Student: The target is a bacterial spore coat U domain protein: MKKILMALTSAATLLCASGAANAAGTIQGNLGVTLTIGAGCVVGGGNSAGSANDFGSIDFGTYSSLSNIIDASATGSGGAGTLSLTCTTGTAYTVALNNGLHVGAGNQRQMASTAGSLIKYNLYQDQARATAWSSGANALTGTGTGAAVPLIVYARVPAAATTPDPDTYNDTVTMTVTW

The starting design is a 77-residue minibinder: QYNPDYQVPEKEMRRQIKRYEDAMESTDDPDELENYLDQFRAYRKGSGIDKDPRKLRIYKRHERRFERILEEAKRKQ

Where do they meet?

Tutor: Every structure and effect on binding here comes from computation, not experiment. Binder helix 1 lies across the target strands carrying Y93, L140 to T143 and A148 to P150, and reaches a loop at Q127. Helix 2 meets target T82, T145, A148 and P150, while Y6, in a binder loop, rests against target T89, G90 and T143.

Student: Binder E12, in helix 1, touches target G142 and hydrogen-bonds to the T143 backbone. With E12->Q, does the binder hold on any differently?

Tutor: Yes, its predicted hold is far weaker, and it has no reliable placement on the target. Glutamine is similar in size but neutral, so the carboxylate probably matters, perhaps as a better hydrogen-bond acceptor.

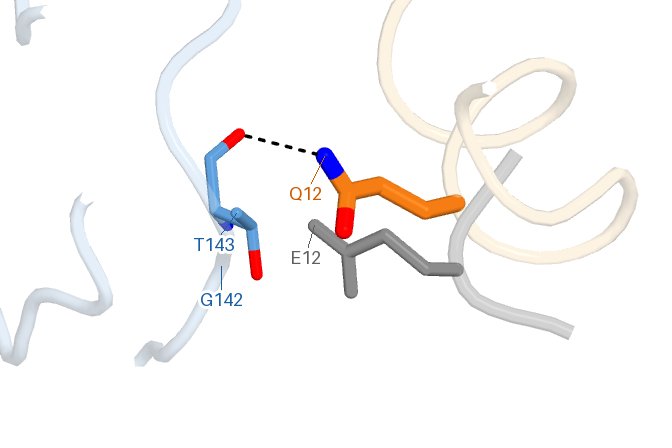
E12->Q beside target G142 and T143, with the old side chain gray, the new one orange and target residues blue. Only one of the repeated predictions is pictured each time, with dashes for its possible hydrogen bonds; only those that persist from model to model count as bonds in the text.

Student: Binder D22, also in helix 1, leans on target Q127 and hydrogen-bonds to its backbone. Does D22->H retain, exceed or fall short of the binding of the parent sequence, our best so far?

Tutor: It is predicted to fall short. Its position is uncertain, so I can only infer that a mostly neutral ring suits this loop less than a small acid does.

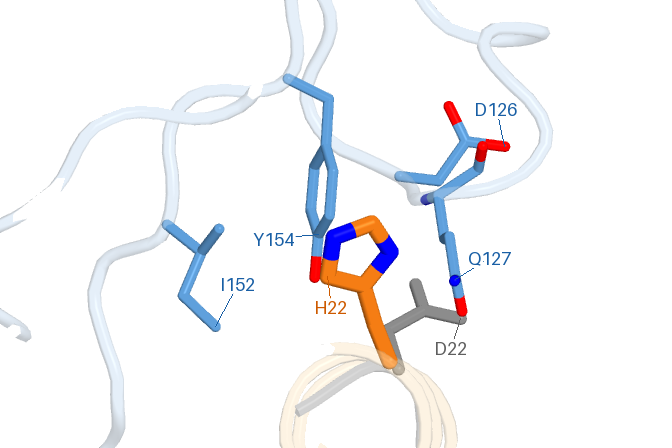
D22->H laid onto the earlier design's pose, near target D126, Q127, I152 and Y154.

Student: Binder R15, in helix 1, grazes target T141 and G142. In helix 2, D38 has no lasting contact and Q39 touches target A148. Does R15->K + D38->K + Q39->M push affinity up or down?

Tutor: Up, by prediction, and this candidate becomes the parent sequence. K15 hydrogen-bonds to target T141, M39 lies against S84, A148 and P150, and K38 makes no steady contact. Binder R19 trades its bond to the T141 backbone for one to Y93 and contact with V149. Methionine plausibly suits the nonpolar patch, but the three mutations share the credit.

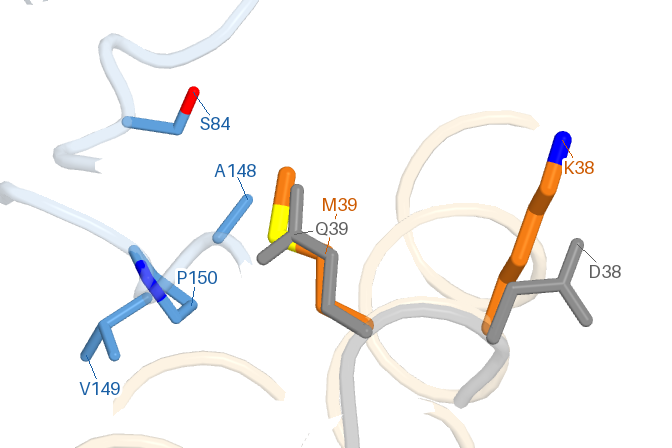
Q39->M and D38->K, with target S84, A148, V149 and P150.

Student: Binder D22 now touches target D126 as well as Q127, keeping its bond to the Q127 backbone. If we swap in D22->L, does the hold change?

Tutor: Yes, the modelled binder loses much of its hold. L22 touches target Q127 and Y154 without that bond, while binder R19 loses its bond to Y93 and M39 leaves P150. A hydrophobic side chain seems poorly matched to this polar loop.

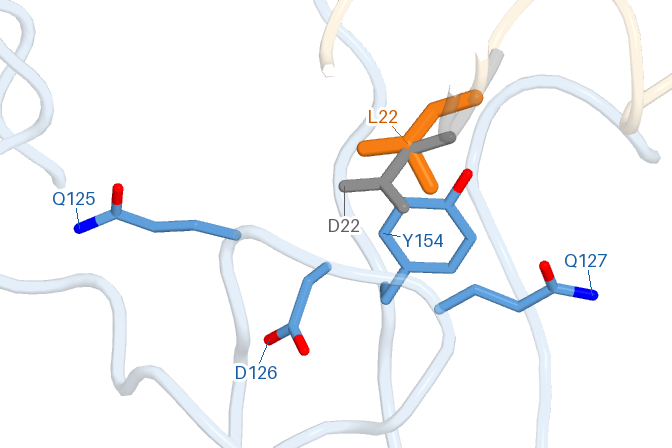
D22->L near target Q125, D126, Q127 and Y154.

Student: Binder R19, in helix 1, lies against target L140 and V149 and hydrogen-bonds to Y93 and the P150 backbone. Does R19->Y match the parent sequence, exceed it or fall short?

Tutor: It falls far short in predicted binding, with no dependable bound arrangement. A rigid aromatic ring may not fit where arginine can bend.

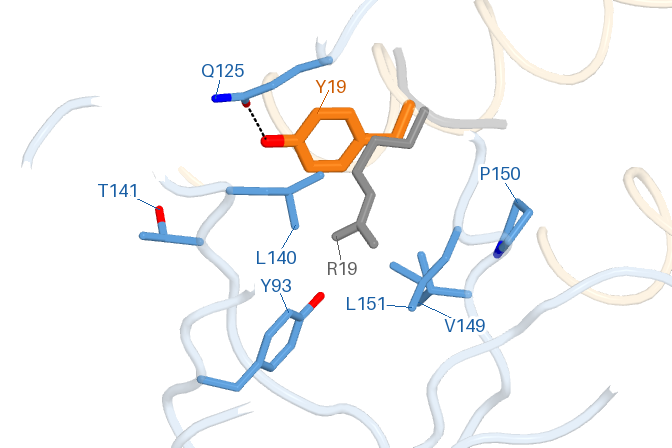
R19->Y among target residues including Y93, L140, V149 and P150.

Student: Back at binder D22, against target D126 and Q127, which way does D22->N move affinity?

Tutor: Down, as computed. N22 keeps both neighbors and adds target Y154, including a hydrogen bond from its own backbone, while binder E25 and S26 reach Q127 and Y154 respectively. These added contacts don't explain the decline. Since the shape barely changes, losing the charge may be responsible.

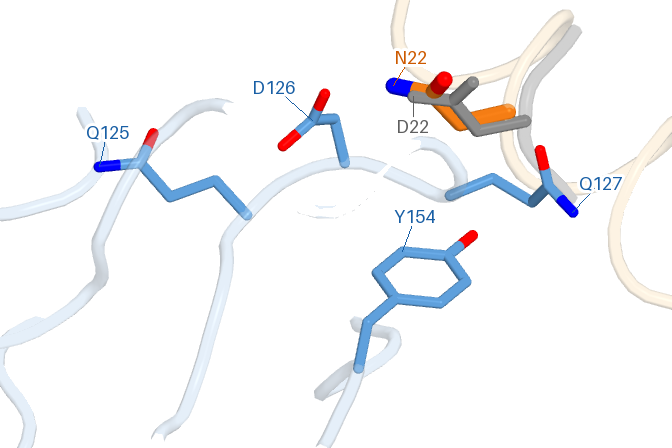
D22->N beside target Q125, D126, Q127 and Y154.

Student: Binder K15 bonds to target T141, D22 sits at the Q127 loop, and M39 covers S84, A148 and P150. Does K15->R + D22->E + M39->Q alter the grip?

Tutor: Yes, the predicted grip is much weaker, and no trustworthy pose emerges. This candidate reverses two mutations from the earlier gain and lengthens the acid at 22, so any of the three could contribute.

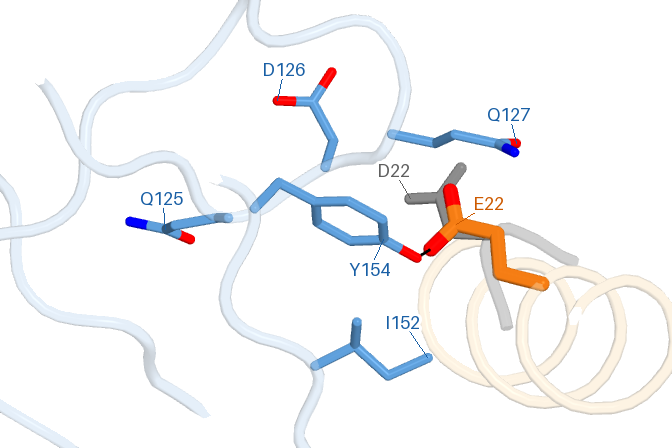
D22->E with target Q125, D126, Q127, I152 and Y154.

Student: R19->I replaces the binder arginine touching target Y93, L140, V149 and P150. Does it retain, exceed or fall short of the parent sequence's binding?

Tutor: It roughly retains the predicted binding, and the parent sequence stays. I19 only brushes target P150, binder Y36 gains I152, and D22 loses its bond to the Q127 backbone. The contacts don't explain why so much is lost at so little cost.

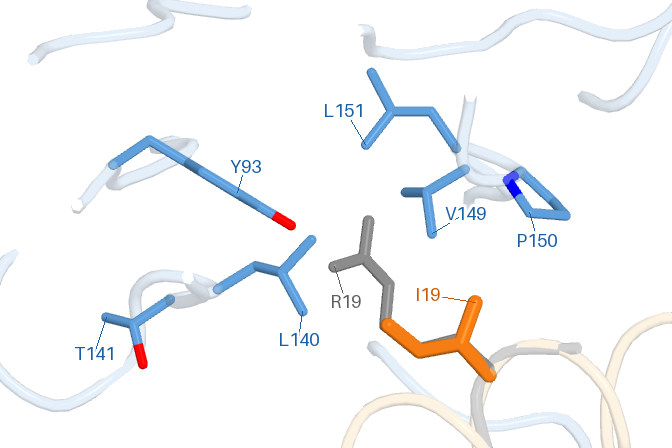
R19->I among target residues including Y93, L140, V149 and P150.

Student: Binder S47, in helix 2, scarcely reaches target T145. What's your opinion of S47->A, affinity up or down?

Tutor: Up in the model, making this the parent sequence. A47 settles against T145, perhaps because a methyl group suits threonine's nonpolar face better than a hydroxyl does. Binder Y36 gains target I152 and M39 gains V149. Binder R19 leaves Y93 and V149 for the T141 backbone, and Y20 loses its bond to the A148 backbone.

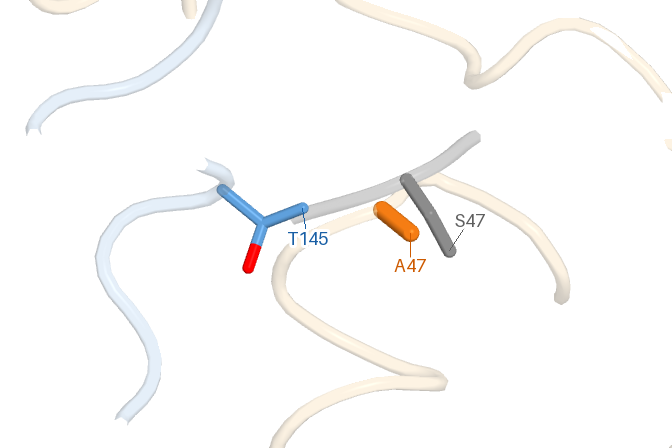
S47->A next to target T145.

Student: Binder D22 now touches target D126 and Q127, with its backbone bonded to Y154. M39 covers target A148 to P150, and A42, also in helix 2, grazes A147. Does D22->E + M39->Q + A42->E hold on differently?

Tutor: Yes, it is expected to hold far less well. E22 hydrogen-bonds to target Y154 and the Q127 backbone, but Q39 keeps only A148, and E42 still hardly meets A147. Binder E12, R19 and Y36 lose contacts, though others form. Reduced nonpolar packing may contribute, but no mutation is isolated.

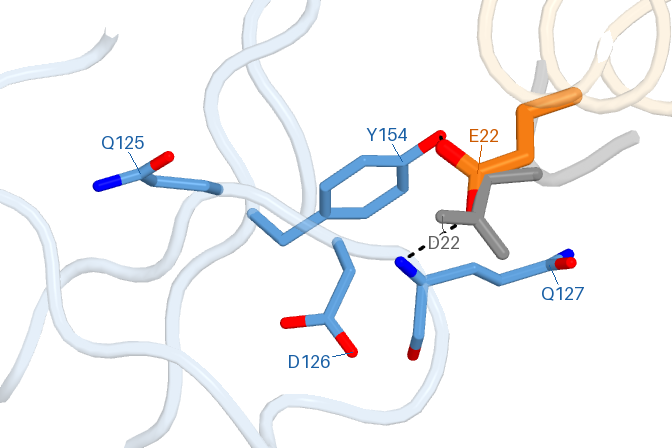
D22->E near target Q125, D126, Q127 and Y154.

Student: Binder N35, in helix 2, just brushes target T82. How does N35->L compare with the parent sequence?

Tutor: Predicted binding is about the same, so it isn't carried forward. L35 remains at the fringe, which may be why it matters little, although binder Y6 loses target G90 and M39 loses A148 and V149.

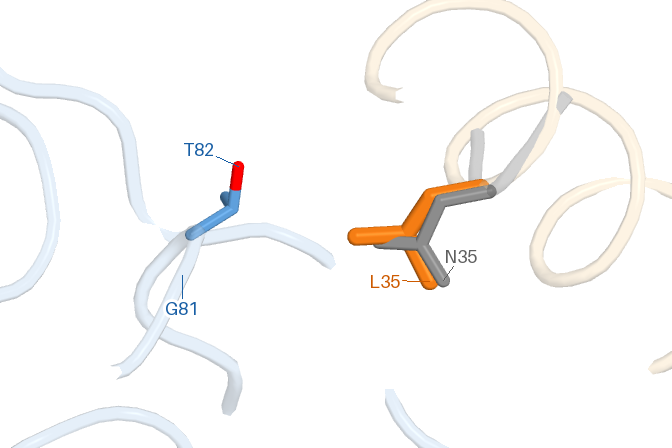
N35->L beside target G81 and T82.

Student: Binder R19 currently rests on target L140 and bonds to the T141 backbone. Does R19->V raise or lower affinity?

Tutor: It lowers computed affinity sharply. V19 touches only target P150, and binder E12 loses its packing against T143. Valine may be too short. Lost charge alone is an unlikely explanation, since the slightly larger isoleucine is tolerated, albeit in an earlier parent sequence.

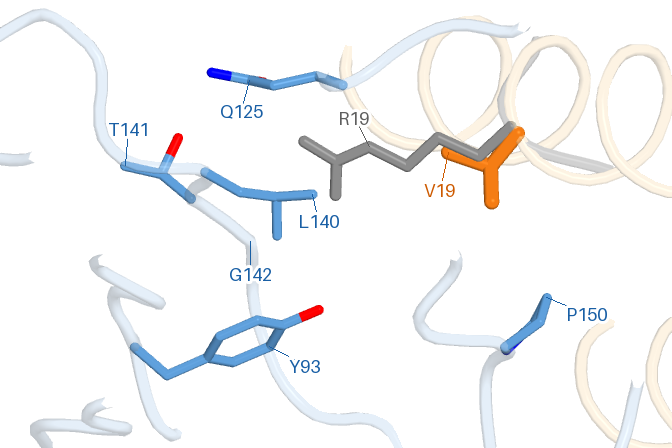
R19->V among target residues including Y93, L140, T141 and P150.

Student: With D22->K, at the binder position beside target D126, Q127 and Y154, does the hold change?

Tutor: Yes, the predicted hold drops greatly, and the binder can't be placed with confidence. Lysine might look a natural partner for target D126, yet the substitutions here together suggest a preference for a short acid.

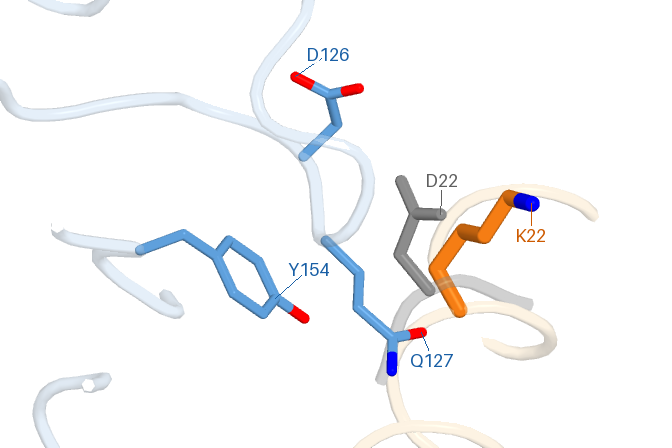
D22->K with target D126, Q127 and Y154.

Student: In binder helix 1, Y20 touches target P150, A23 grazes I152 and Y154, and E25 grazes Q127. Does Y20->F + A23->Y + E25->S retain, exceed or fall short of the parent sequence's binding?

Tutor: It falls short in the prediction. F20 keeps P150, S25 stays marginal, and Y23 presses against target P150 and I152, bonding to the P150 backbone. Binder D22 regains its bond to the Q127 backbone but loses D126 and Y154, and Y43 loses V149. The bulk at 23 may shift the helix, though that mutation isn't tried alone.

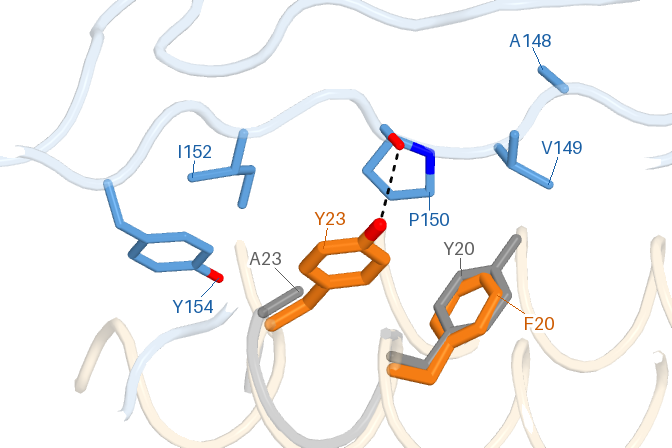
A23->Y and Y20->F with target A148, V149, P150, I152 and Y154.

Student: Binder R19 meets target L140 and T141, Y20 meets P150, and M39 covers A148 to P150. Does R19->Q + Y20->F + M39->F send affinity up or down?

Tutor: Down, the model suggests. Q19 hardly reaches L140, F20 stays on P150, and F39 spreads over target T82, S84, A148 and P150. Binder Y36 loses both its bond and its packing with T82. The ring at 39 may crowd Y36, or the change at 19 may be costly; this candidate can't separate them.

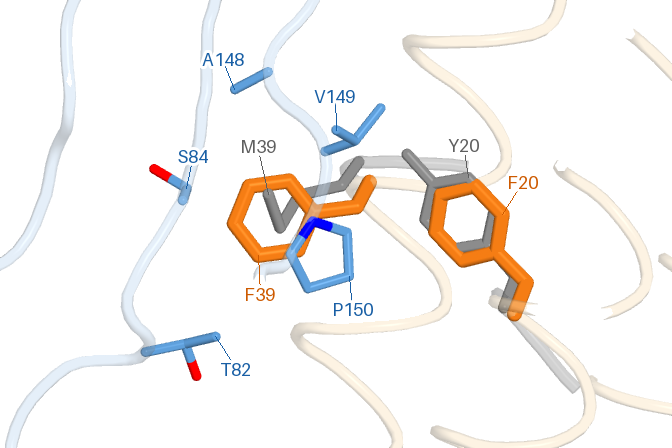
M39->F and Y20->F with target T82, S84, A148, V149 and P150.

Student: Binder Y20 rests on target P150. If we swap in Y20->F alone, does the binder hold on any differently?

Tutor: Yes, it is predicted to hold on better, and it becomes the parent sequence. F20 covers both V149 and P150, though binder E12 loses target G142 and Y36 loses its bond to T82. Y20 no longer bonds to A148 in the preceding design, so removing its hydroxyl probably costs little and suits the nonpolar surface. That points to the accompanying mutations, or their combination, in the two poorer candidates containing F20.

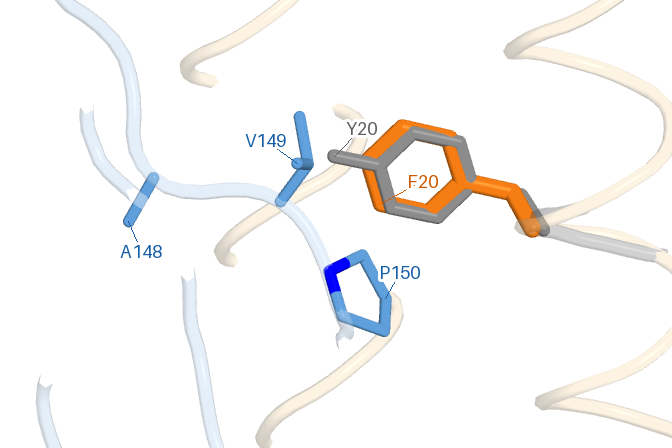
Y20->F beside target A148, V149 and P150.

Student: Which design ranks highest overall?

Tutor: The one carrying R15->K + Y20->F + D38->K + Q39->M + S47->A: QYNPDYQVPEKEMRKQIKRFEDAMESTDDPDELENYLKMFRAYRKGAGIDKDPRKLRIYKRHERRFERILEEAKRKQ

Its predicted binding is far better than the starting design's, and its interface is modelled with confidence.

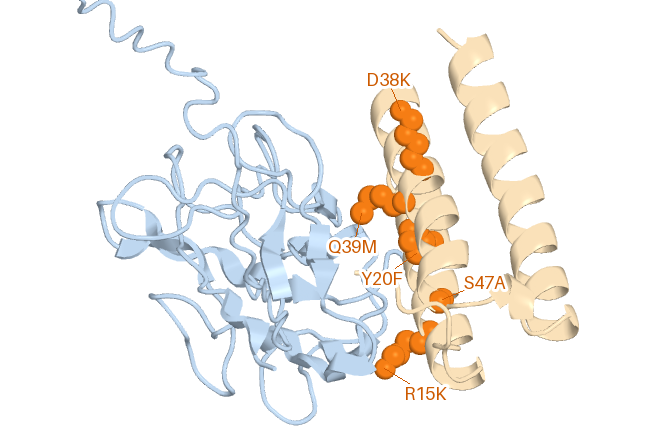
The whole final complex, with the target pale blue, the binder pale orange and side chains that differ from the start as orange spheres.

Student: So what does this target want from a binder?

Tutor: The predictions favor nonpolar cover over target A148 to P150 and I152, supplied by binder F20, A23, Y36 and M39, with Y43 and a small alanine at 47 near target T145. Around that they favor particular polar side chains: glutamate at binder 12 near target T143, aspartate at 22 against the D126 and Q127 loop, and K15 and R19 bonding to T141. Isoleucine is tolerated at 19, and support for K15, K38 and M39 comes only from combined mutations.

They argue against glutamine at 12, tyrosine or valine at 19, and neutral or positive replacements at 22. Glutamate at 22, tyrosine at 23, and glutamine or phenylalanine at 39 deserve caution, though none is judged alone. Extra contacts don't by themselves improve predicted binding; size and chemistry need to suit each patch.